# A minibinder for a secondary thiamine-phosphate synthase enzyme

The target is a secondary thiamine-phosphate synthase enzyme from the Parcubacteria group, or possibly one domain of it. Its site combines a helix bearing acidic and hydrophobic side chains with neighboring strand residues.

Target sequence: MHQAIRHEMLKFTTTGRRSVLDLTDDITLLIMKYRMNAGVVHIKATHTTARVVEQENEPMFHEDLFDHLDRLAPPDGDYRHDKIGTLRTVNVCDGECENGWAHIQATYLPSSVTIQVSDGERVKGLWDRVLLFELDHRPRERNVSVTLIGIFDDSETSAESTVDHPAVSKVVIG

Starting binder, 82 residues: SDDIQRLISIVIDDPEIAQKLLSALRESYKLMEEYGFNDEQLEKEFDKQLEKFREIMGDDFEDKKKEFKVIIKRMIDDYRNR

Co-folded model of the target and the binder:
């Protein structure tokens, strides 16, 4: 067994508002791919209008959650963030839609979660899933950063690559 | 579905092999949906399709056997919820 840090960038295409994607199998396959025995997996949505949560993958609860978020920050509300060129002059990009509600709703959800791995298995309750919540109204490409930190089983091929070469730092450009 | 394609891409680095497996599993899913297979028949048929890839993948096939079972379970769950 050896200590390592592994990093993966996953990409998802959401189908628009109220999309919920279950990433759990993706995370499980990464744990298996690297033969992770123990440690933590940090999962981060690299967006201000999409979020990652460890929660039950149950559609009625998801509708209840989105209804609650809509009461807190209604999509048809009046937001200073949407007053482009008059009130907001910072971080303005071409082709922006008015989505101030989505930024506010996202603030109530985590941007990242950490899961534990023990004896090669994710530590979980019966209903725990890793879910990506889309809060914007348009279909979007979303990036999810996954970092595996811990103890990994040795393999005949991986030992050669990691021992004989300098550590390669990767810059993730978001 | 896009979910199954994404999961296969984690397991299989070669895009041509990944696409061939995806096509084979989709075709089998379609046939099993038409004939109304039960869970045991579904798993057996998916295992049969995976076995065809043993020669193409060589030693990698055995190393990825558990990963393929995760993908198959996802497909069976999708079938149950159709």
């Amino acid at each position: 067994m050896h200590q390592a840090i592994r990093h993966e960038m996953l990409k998802f295409t959401t189908t628009g508002r109220r999309s919920v994607l279950d990433l759990t199998d993706d995370i499980t396959l990464l744990i298996m791919k690297y033969r992770m025995n123990a440690g933590v997996v940090h999962i981060k949505a690299t967006h201000t209008t999409a979020r990652v949560v460890e929660q039950e993958n149950e559609p009625m609860f998801h509708e209840d959650l989105f209804d609650h978020l809509d009461r807190l920050a209604p999509p048809d509300g009046d937001y200073r963030h949407d007053k482009i060129g008059t009130l907001r002059t910072v971080n303005v990009c071409d082709g922006e839609c008015e989505n101030g509600w989505a930024h506010i709703q996202a603030t109530y959800l985590p941007s990242s979660v950490t899961i534990q791995v023990s004896d090669g298995e994710r530590v979980k309750g019966l209903w725990d899933r890793v879910l990506l919540f889309e809060l914007d109204h348009r279909p979007r490409e979303r990036n999810v950063s996954v970092t595996l930190i811990g103890i990994f089983d040795d393999s005949e091929t991986s030992a050669e690559s990691t021992v004989d070469h300098p550590a390669v730092s990767k810059v993730v450009i978001g | 579905s896009d979910d199954i394609q994404r999961l296969i891409s984690i397991v299989i680095d070669d895009p041509e092999i990944a696409q061939k497996l995806l096509s084979a599993l989709r075709e089998s899913y379609k046939l099993m949906e038409e004939y109304g297979f039960n869970d045991e028949q579904l798993e057996k048929e998916f295992d049969k399709q995976l076995e065809k890839f043993r020669e193409i993948m060589g030693d990698d096939f055995e190393d990825k056997k558990k990963e393929f079972k995760v993908i198959i379970k996802r497909m069976i769950d999708d079938y149950r919820n159709r």

The binder's first helix presents Arg6, Leu7, Ile10 and Val11, and its fourth presents Glu67, Val70 and Arg74. All structures and binding effects here are computed, not measured. Each round changes residues of the running best, initially the starting binder.

1. What happens to predicted binding with glutamate in place of Arg26, valine in place of Glu33 and tyrosine in place of Glu67? Of these binder residues, only Glu67 steadily touches the target, at Leu29 and Met32. Binding is predicted to weaken. The binder shifts, and Tyr67 rests on target Met32 and hydrogen-bonds to its backbone but leaves Leu29. The ring may fit poorly, though its effect is not isolated.

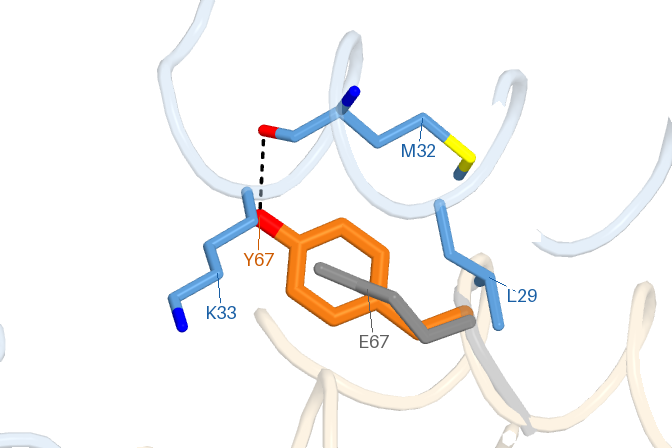
Tyrosine (orange) in place of binder Glu67 (gray), with target Leu29, Met32 and Lys33 (blue). Each close-up shows one of several predicted models, with close polar atoms joined by dashes; the text counts only contacts that most of the models share.

2. Is affinity expected to gain from phenylalanine in place of Val11, methionine in place of Asp13 and phenylalanine in place of Ile71? Val11 rests on target Leu29, Ile71 grazes it, and Asp13, in a loop, has no lasting contact. No, predicted affinity falls sharply. No reliable binding arrangement emerges, perhaps because two rings crowd target Leu29.

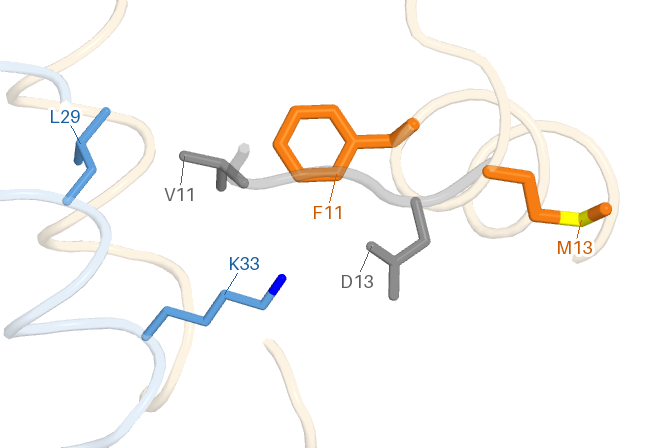
Phenylalanine in place of Val11 and methionine in place of Asp13, overlaid on the earlier pose beside target Leu29 and Lys33.

3. What does glutamine in place of Arg6 do to the strength of the complex? Arg6 lies against target Phe12 and Asp26, forming a salt bridge with the latter. It greatly weakens the modelled complex. The binder cannot be placed with confidence, probably because the shorter, neutral glutamine cannot supply that bridge.

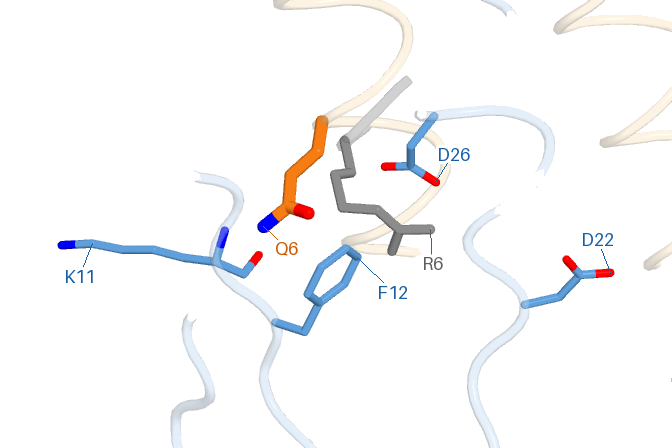
Glutamine in place of Arg6, overlaid on the earlier pose beside target Phe12 and Asp26.

4. Tryptophan in place of Arg6, isoleucine in place of Leu7 and phenylalanine in place of Ile10: good or bad for binding? Alongside Arg6's bridge, Leu7 touches target Asp25, Asp26 and Leu29, while Ile10 touches target Asp26, Leu29 and Leu30. Bad; predicted binding drops steeply. No dependable pose remains. Losing the arginine could be enough, so the other changes cannot be judged separately.

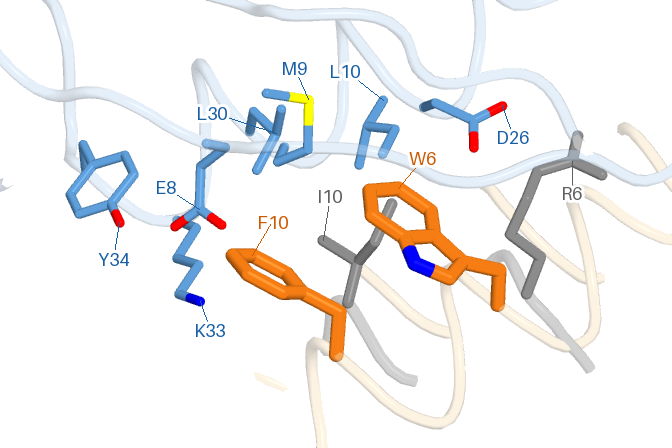
Tryptophan in place of Arg6 and phenylalanine in place of Ile10, overlaid on the earlier pose beside target Leu10, Asp26 and Leu30.

5. Does glutamate in place of Arg6, the partner of target Phe12 and Asp26, push affinity up or down? Far down, by prediction. The binder's position becomes uncertain. An acid here would likely repel target Asp26, although round 3 suggests that merely losing arginine is costly.

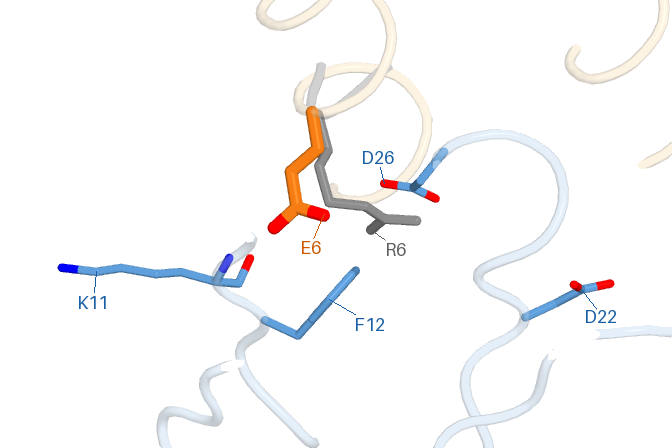
Glutamate in place of Arg6, overlaid on the earlier pose beside target Phe12, Asp22 and Asp26.

6. Is the variant with leucine in place of Glu67 predicted to bind more strongly? The glutamate lies against target Leu29 and Met32. Yes, its computed binding is stronger, and it becomes the running best. Leu67 keeps both contacts and adds target Lys33. Binder Ile10 gains a backbone hydrogen bond to that lysine, Ile71 settles against target Leu29, and Arg6 loses its packing against target Asp26 but keeps the bridge. A moderately sized nonpolar residue probably suits this greasy patch better than a charged one.

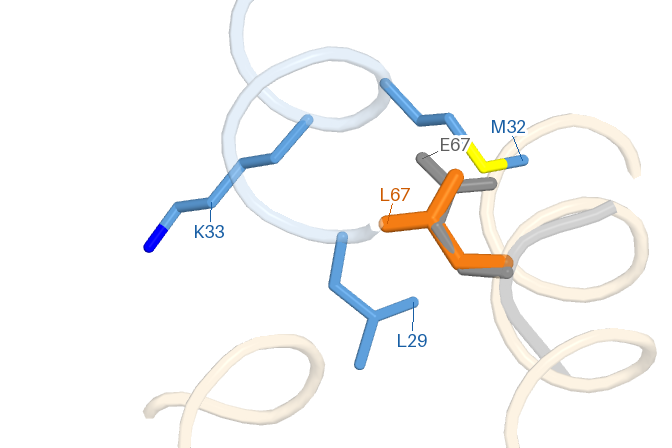
Leucine in place of Glu67, with target Leu29, Met32 and Lys33.

7. What happens to binding with asparagine in place of Leu7, which touches target Asp25, Asp26 and Leu29? It is predicted to get much weaker. Asn7 retains only target Leu29, and the binder shifts. Binder Leu67 and Val70 leave that leucine, and Val70 also leaves target Asp25. New contacts from binder Arg6, Ile10 and Arg74 apparently fail to compensate, suggesting that leucine's shape helps seat both helices.

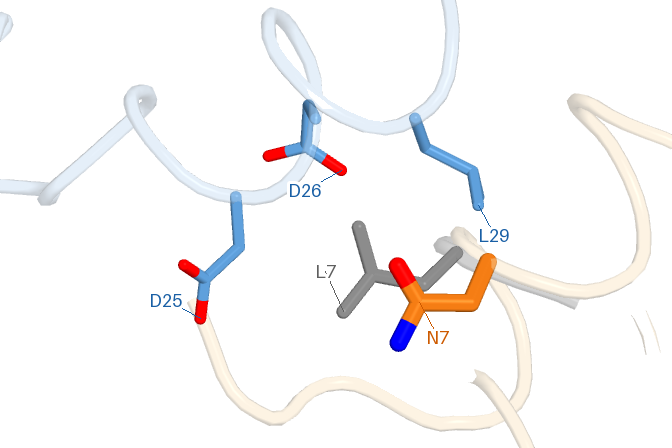
Asparagine in place of Leu7, with target Asp25, Asp26 and Leu29.

8. What do isoleucine in place of Arg6, phenylalanine in place of Val70 and methionine in place of Arg74 do to the complex? The arginines bridge to target Asp26 and Asp25 respectively, and Val70 meets target Asp25, Thr28, Leu29 and Met32. They are predicted to weaken it severely. No trustworthy arrangement is found. Removing both salt bridges is a plausible cause, and the ring may add crowding.

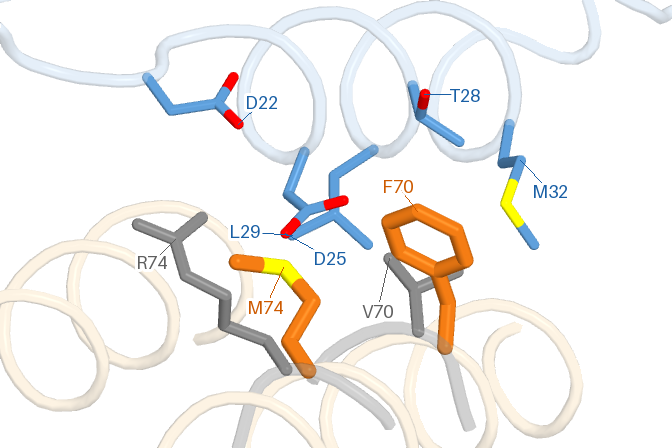
Phenylalanine in place of Val70 and methionine in place of Arg74, overlaid on the earlier pose beside target Asp25, Thr28, Leu29 and Met32.

9. Is there an affinity gain from histidine in place of Arg6, tyrosine in place of Leu7 and phenylalanine in place of Ile71? Arg6 pairs with target Asp26, and the other two share target Leu29. No, computed affinity is greatly reduced. The binder has no clear placement. Histidine, short and mostly neutral, probably replaces arginine poorly, and the other rings may be too bulky.

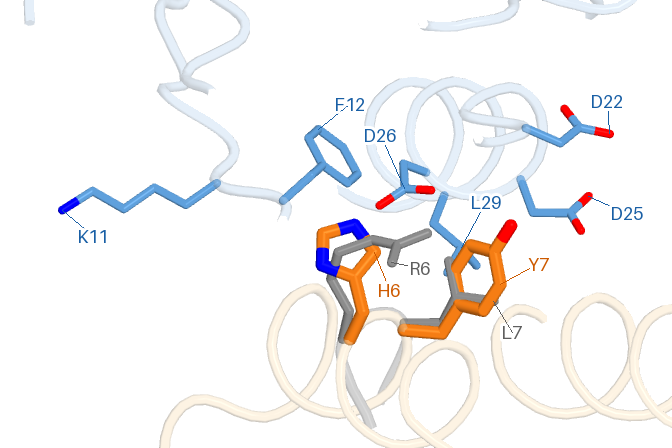
Histidine in place of Arg6 and tyrosine in place of Leu7, overlaid on the earlier pose beside target Phe12, Asp25, Asp26 and Leu29.

10. Tyrosine in place of Leu7, methionine in place of Asp13 and glutamine in place of Ile71: good or bad for binding? Leu7 and Ile71 both contact target Leu29, while Asp13 just brushes target Lys33. Bad; expected binding drops a long way. With no credible pose to inspect, disturbed packing around target Leu29 is only a possible explanation.

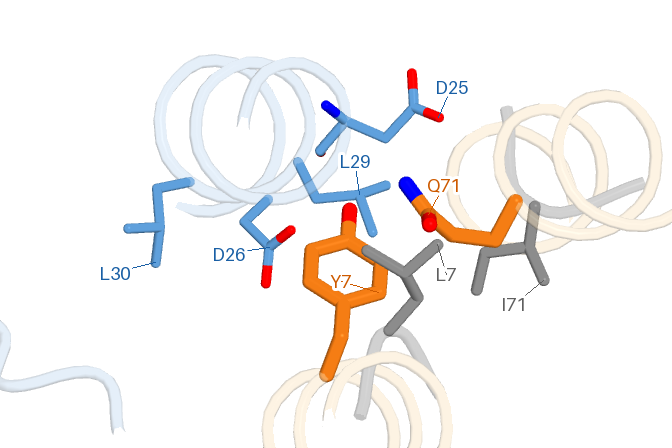
Tyrosine in place of Leu7 and glutamine in place of Ile71, overlaid on the earlier pose beside target Asp25, Asp26 and Leu29.

11. Do asparagine in place of Arg26, proline in place of Leu67 and arginine in place of Lys73 push affinity up or down? Only Leu67 steadily touches the target, at Leu29, Met32 and Lys33. Up, by prediction, and all three enter the running best. Pro67 touches only target Met32, and the other two still have no steady partner. Binder Arg74 gains a hydrogen bond to the backbone of target Asp22, while Ile10 loses its bond to target Lys33. Proline often distorts helices and might reposition Arg74, but no single change can take the credit.

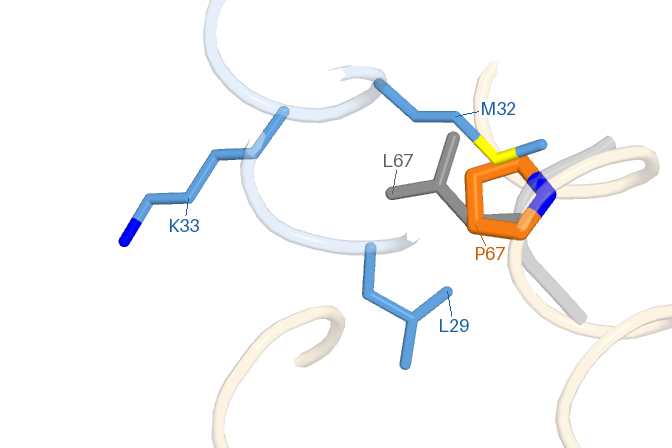
Proline in place of Leu67, with target Leu29, Met32 and Lys33.

12. Is the variant with lysine in place of Arg6, threonine in place of Ile10 and threonine in place of Arg74 predicted to bind more strongly? The arginines pair with target Asp26 and Asp25, and Ile10 covers target Asp26, Leu29 and Leu30. No, its modelled binding is far weaker. Its placement is unresolved. Lysine preserves one charge, but the threonines presumably sacrifice hydrophobic packing and the other bridge.

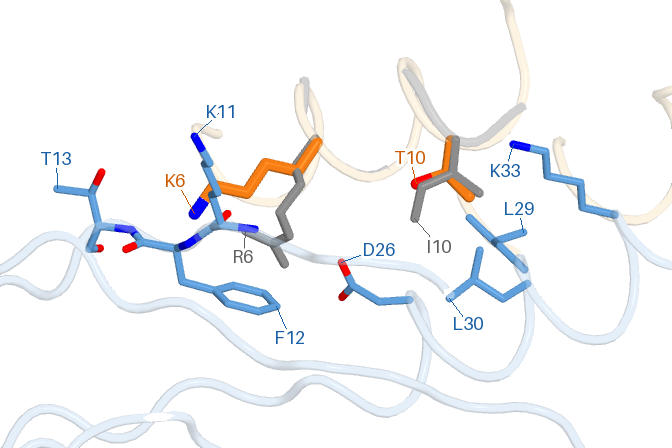
Threonine in place of Ile10 and lysine in place of Arg6, overlaid on the earlier pose beside target Phe12, Asp26, Leu29 and Leu30.

13. What happens to binding with glycine in place of Ser9, a first-helix residue without a steady target contact? Very little; predicted binding is roughly unchanged, and the running best keeps serine. Gly9 also lacks a partner, which may explain the tolerance.

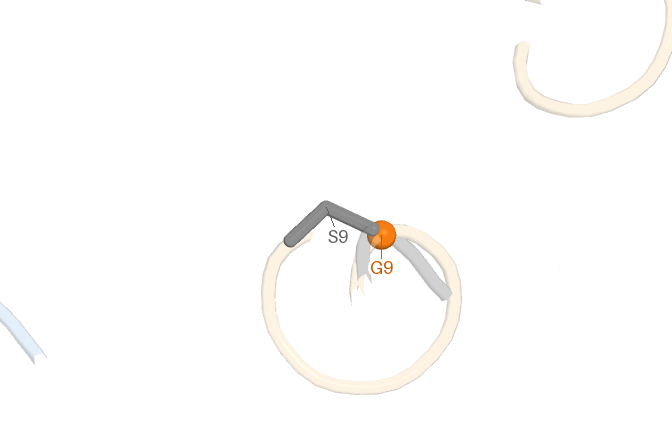
Glycine in place of Ser9, with no target residue near enough to draw.

14. Does affinity gain from glutamate in place of Arg6, leucine in place of Ile10 and glutamate in place of Lys66? Arg6 meets target Phe12 and Asp26, Ile10 meets target Asp26, Leu29 and Leu30, and fourth-helix Lys66 skims target Met32. No, predicted affinity falls heavily. No convincing pose emerges. As in round 5, reversing the charge at position 6 could account for this alone.

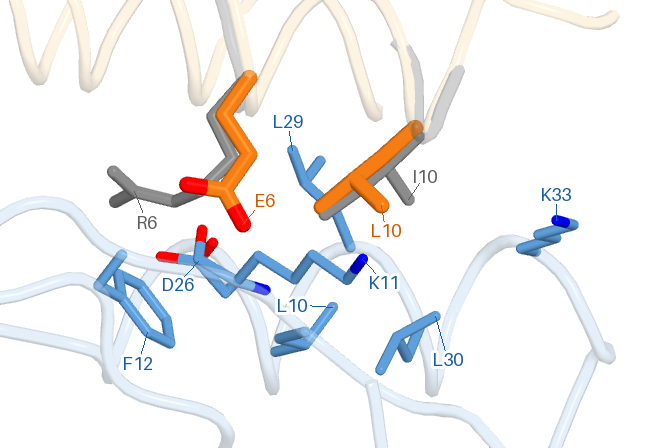
Leucine in place of Ile10 and glutamate in place of Arg6, overlaid on the earlier pose beside target Phe12, Asp26, Leu29 and Leu30.

15. What do methionine in place of Ile4, lysine in place of Asp63 and tyrosine in place of Lys64 do to the complex? Ile4 lies in the first helix and the others in the fourth, none consistently touching the target. They strengthen it in the prediction and join the running best. The new residues make no lasting target contacts either, so contacts do not explain the gain.

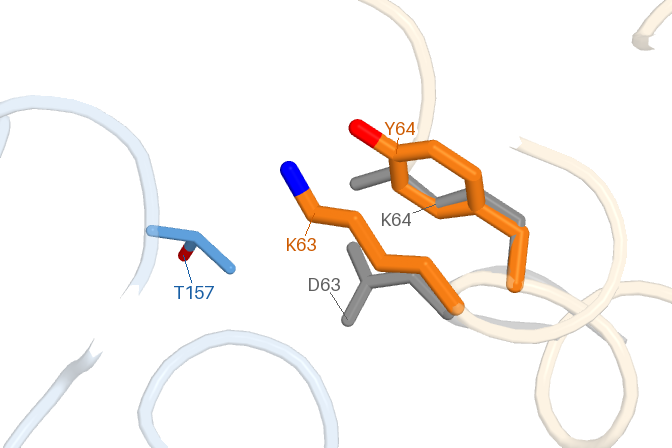
Lysine in place of Asp63 and tyrosine in place of Lys64, with target Thr157.

16. Tyrosine in place of Leu7, which lies against target Asp25, Asp26 and Leu29: good or bad for binding? Bad; computed binding drops sharply. Tyr7 keeps those partners, and binder Ile10 regains its backbone hydrogen bond to target Lys33. However, binder Arg74 loses its hydrogen bond to target Asp22 and its packing against Asp25. The larger ring may disturb how that arginine sits.

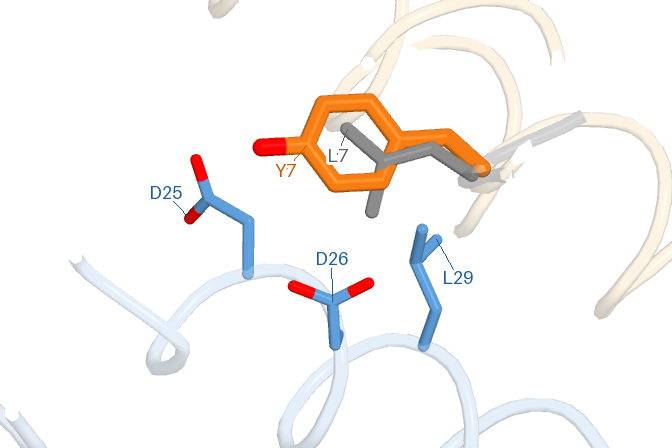
Tyrosine in place of Leu7, with target Asp25, Asp26 and Leu29.

The best design overall comes from round 15 and carries Met4, Asn26, Lys63, Tyr64, Pro67 and Arg73. It is predicted to bind far better than the starting binder, with a confidently modelled interface.

Final sequence: SDDMQRLISIVIDDPEIAQKLLSALNESYKLMEEYGFNDEQLEKEFDKQLEKFREIMGDDFEKYKKPFKVIIRRMIDDYRNR

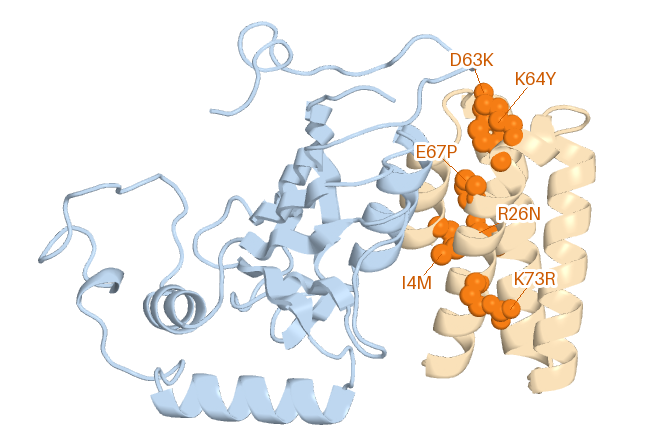
The final complex, with the target pale blue, the binder pale orange and side chains that differ from the start as orange spheres.

The predictions favor a binder that surrounds target Leu29 with aliphatic side chains, here Leu7, Ile10, Val11, Val70 and Ile71, and meets the neighboring acids with arginines. Binder Arg6 bridges to target Asp26 and rests on Phe12, while binder Arg74 bridges to target Asp25 and reaches the backbone of Asp22. Single changes support Arg6 and Leu7 directly; the case for the others rests on contacts and combined changes. At binder position 67, facing target Met32, a compact nonpolar residue is favored: leucine on its own, and proline with its accompanying changes.

The predictions argue against a neutral or acidic residue at binder position 6, and against either a small polar side chain or a large ring at position 7. Aromatic residues at positions 10, 11, 67, 70 and 71 also deserve caution, since each accompanies weaker predicted binding, though always alongside other changes.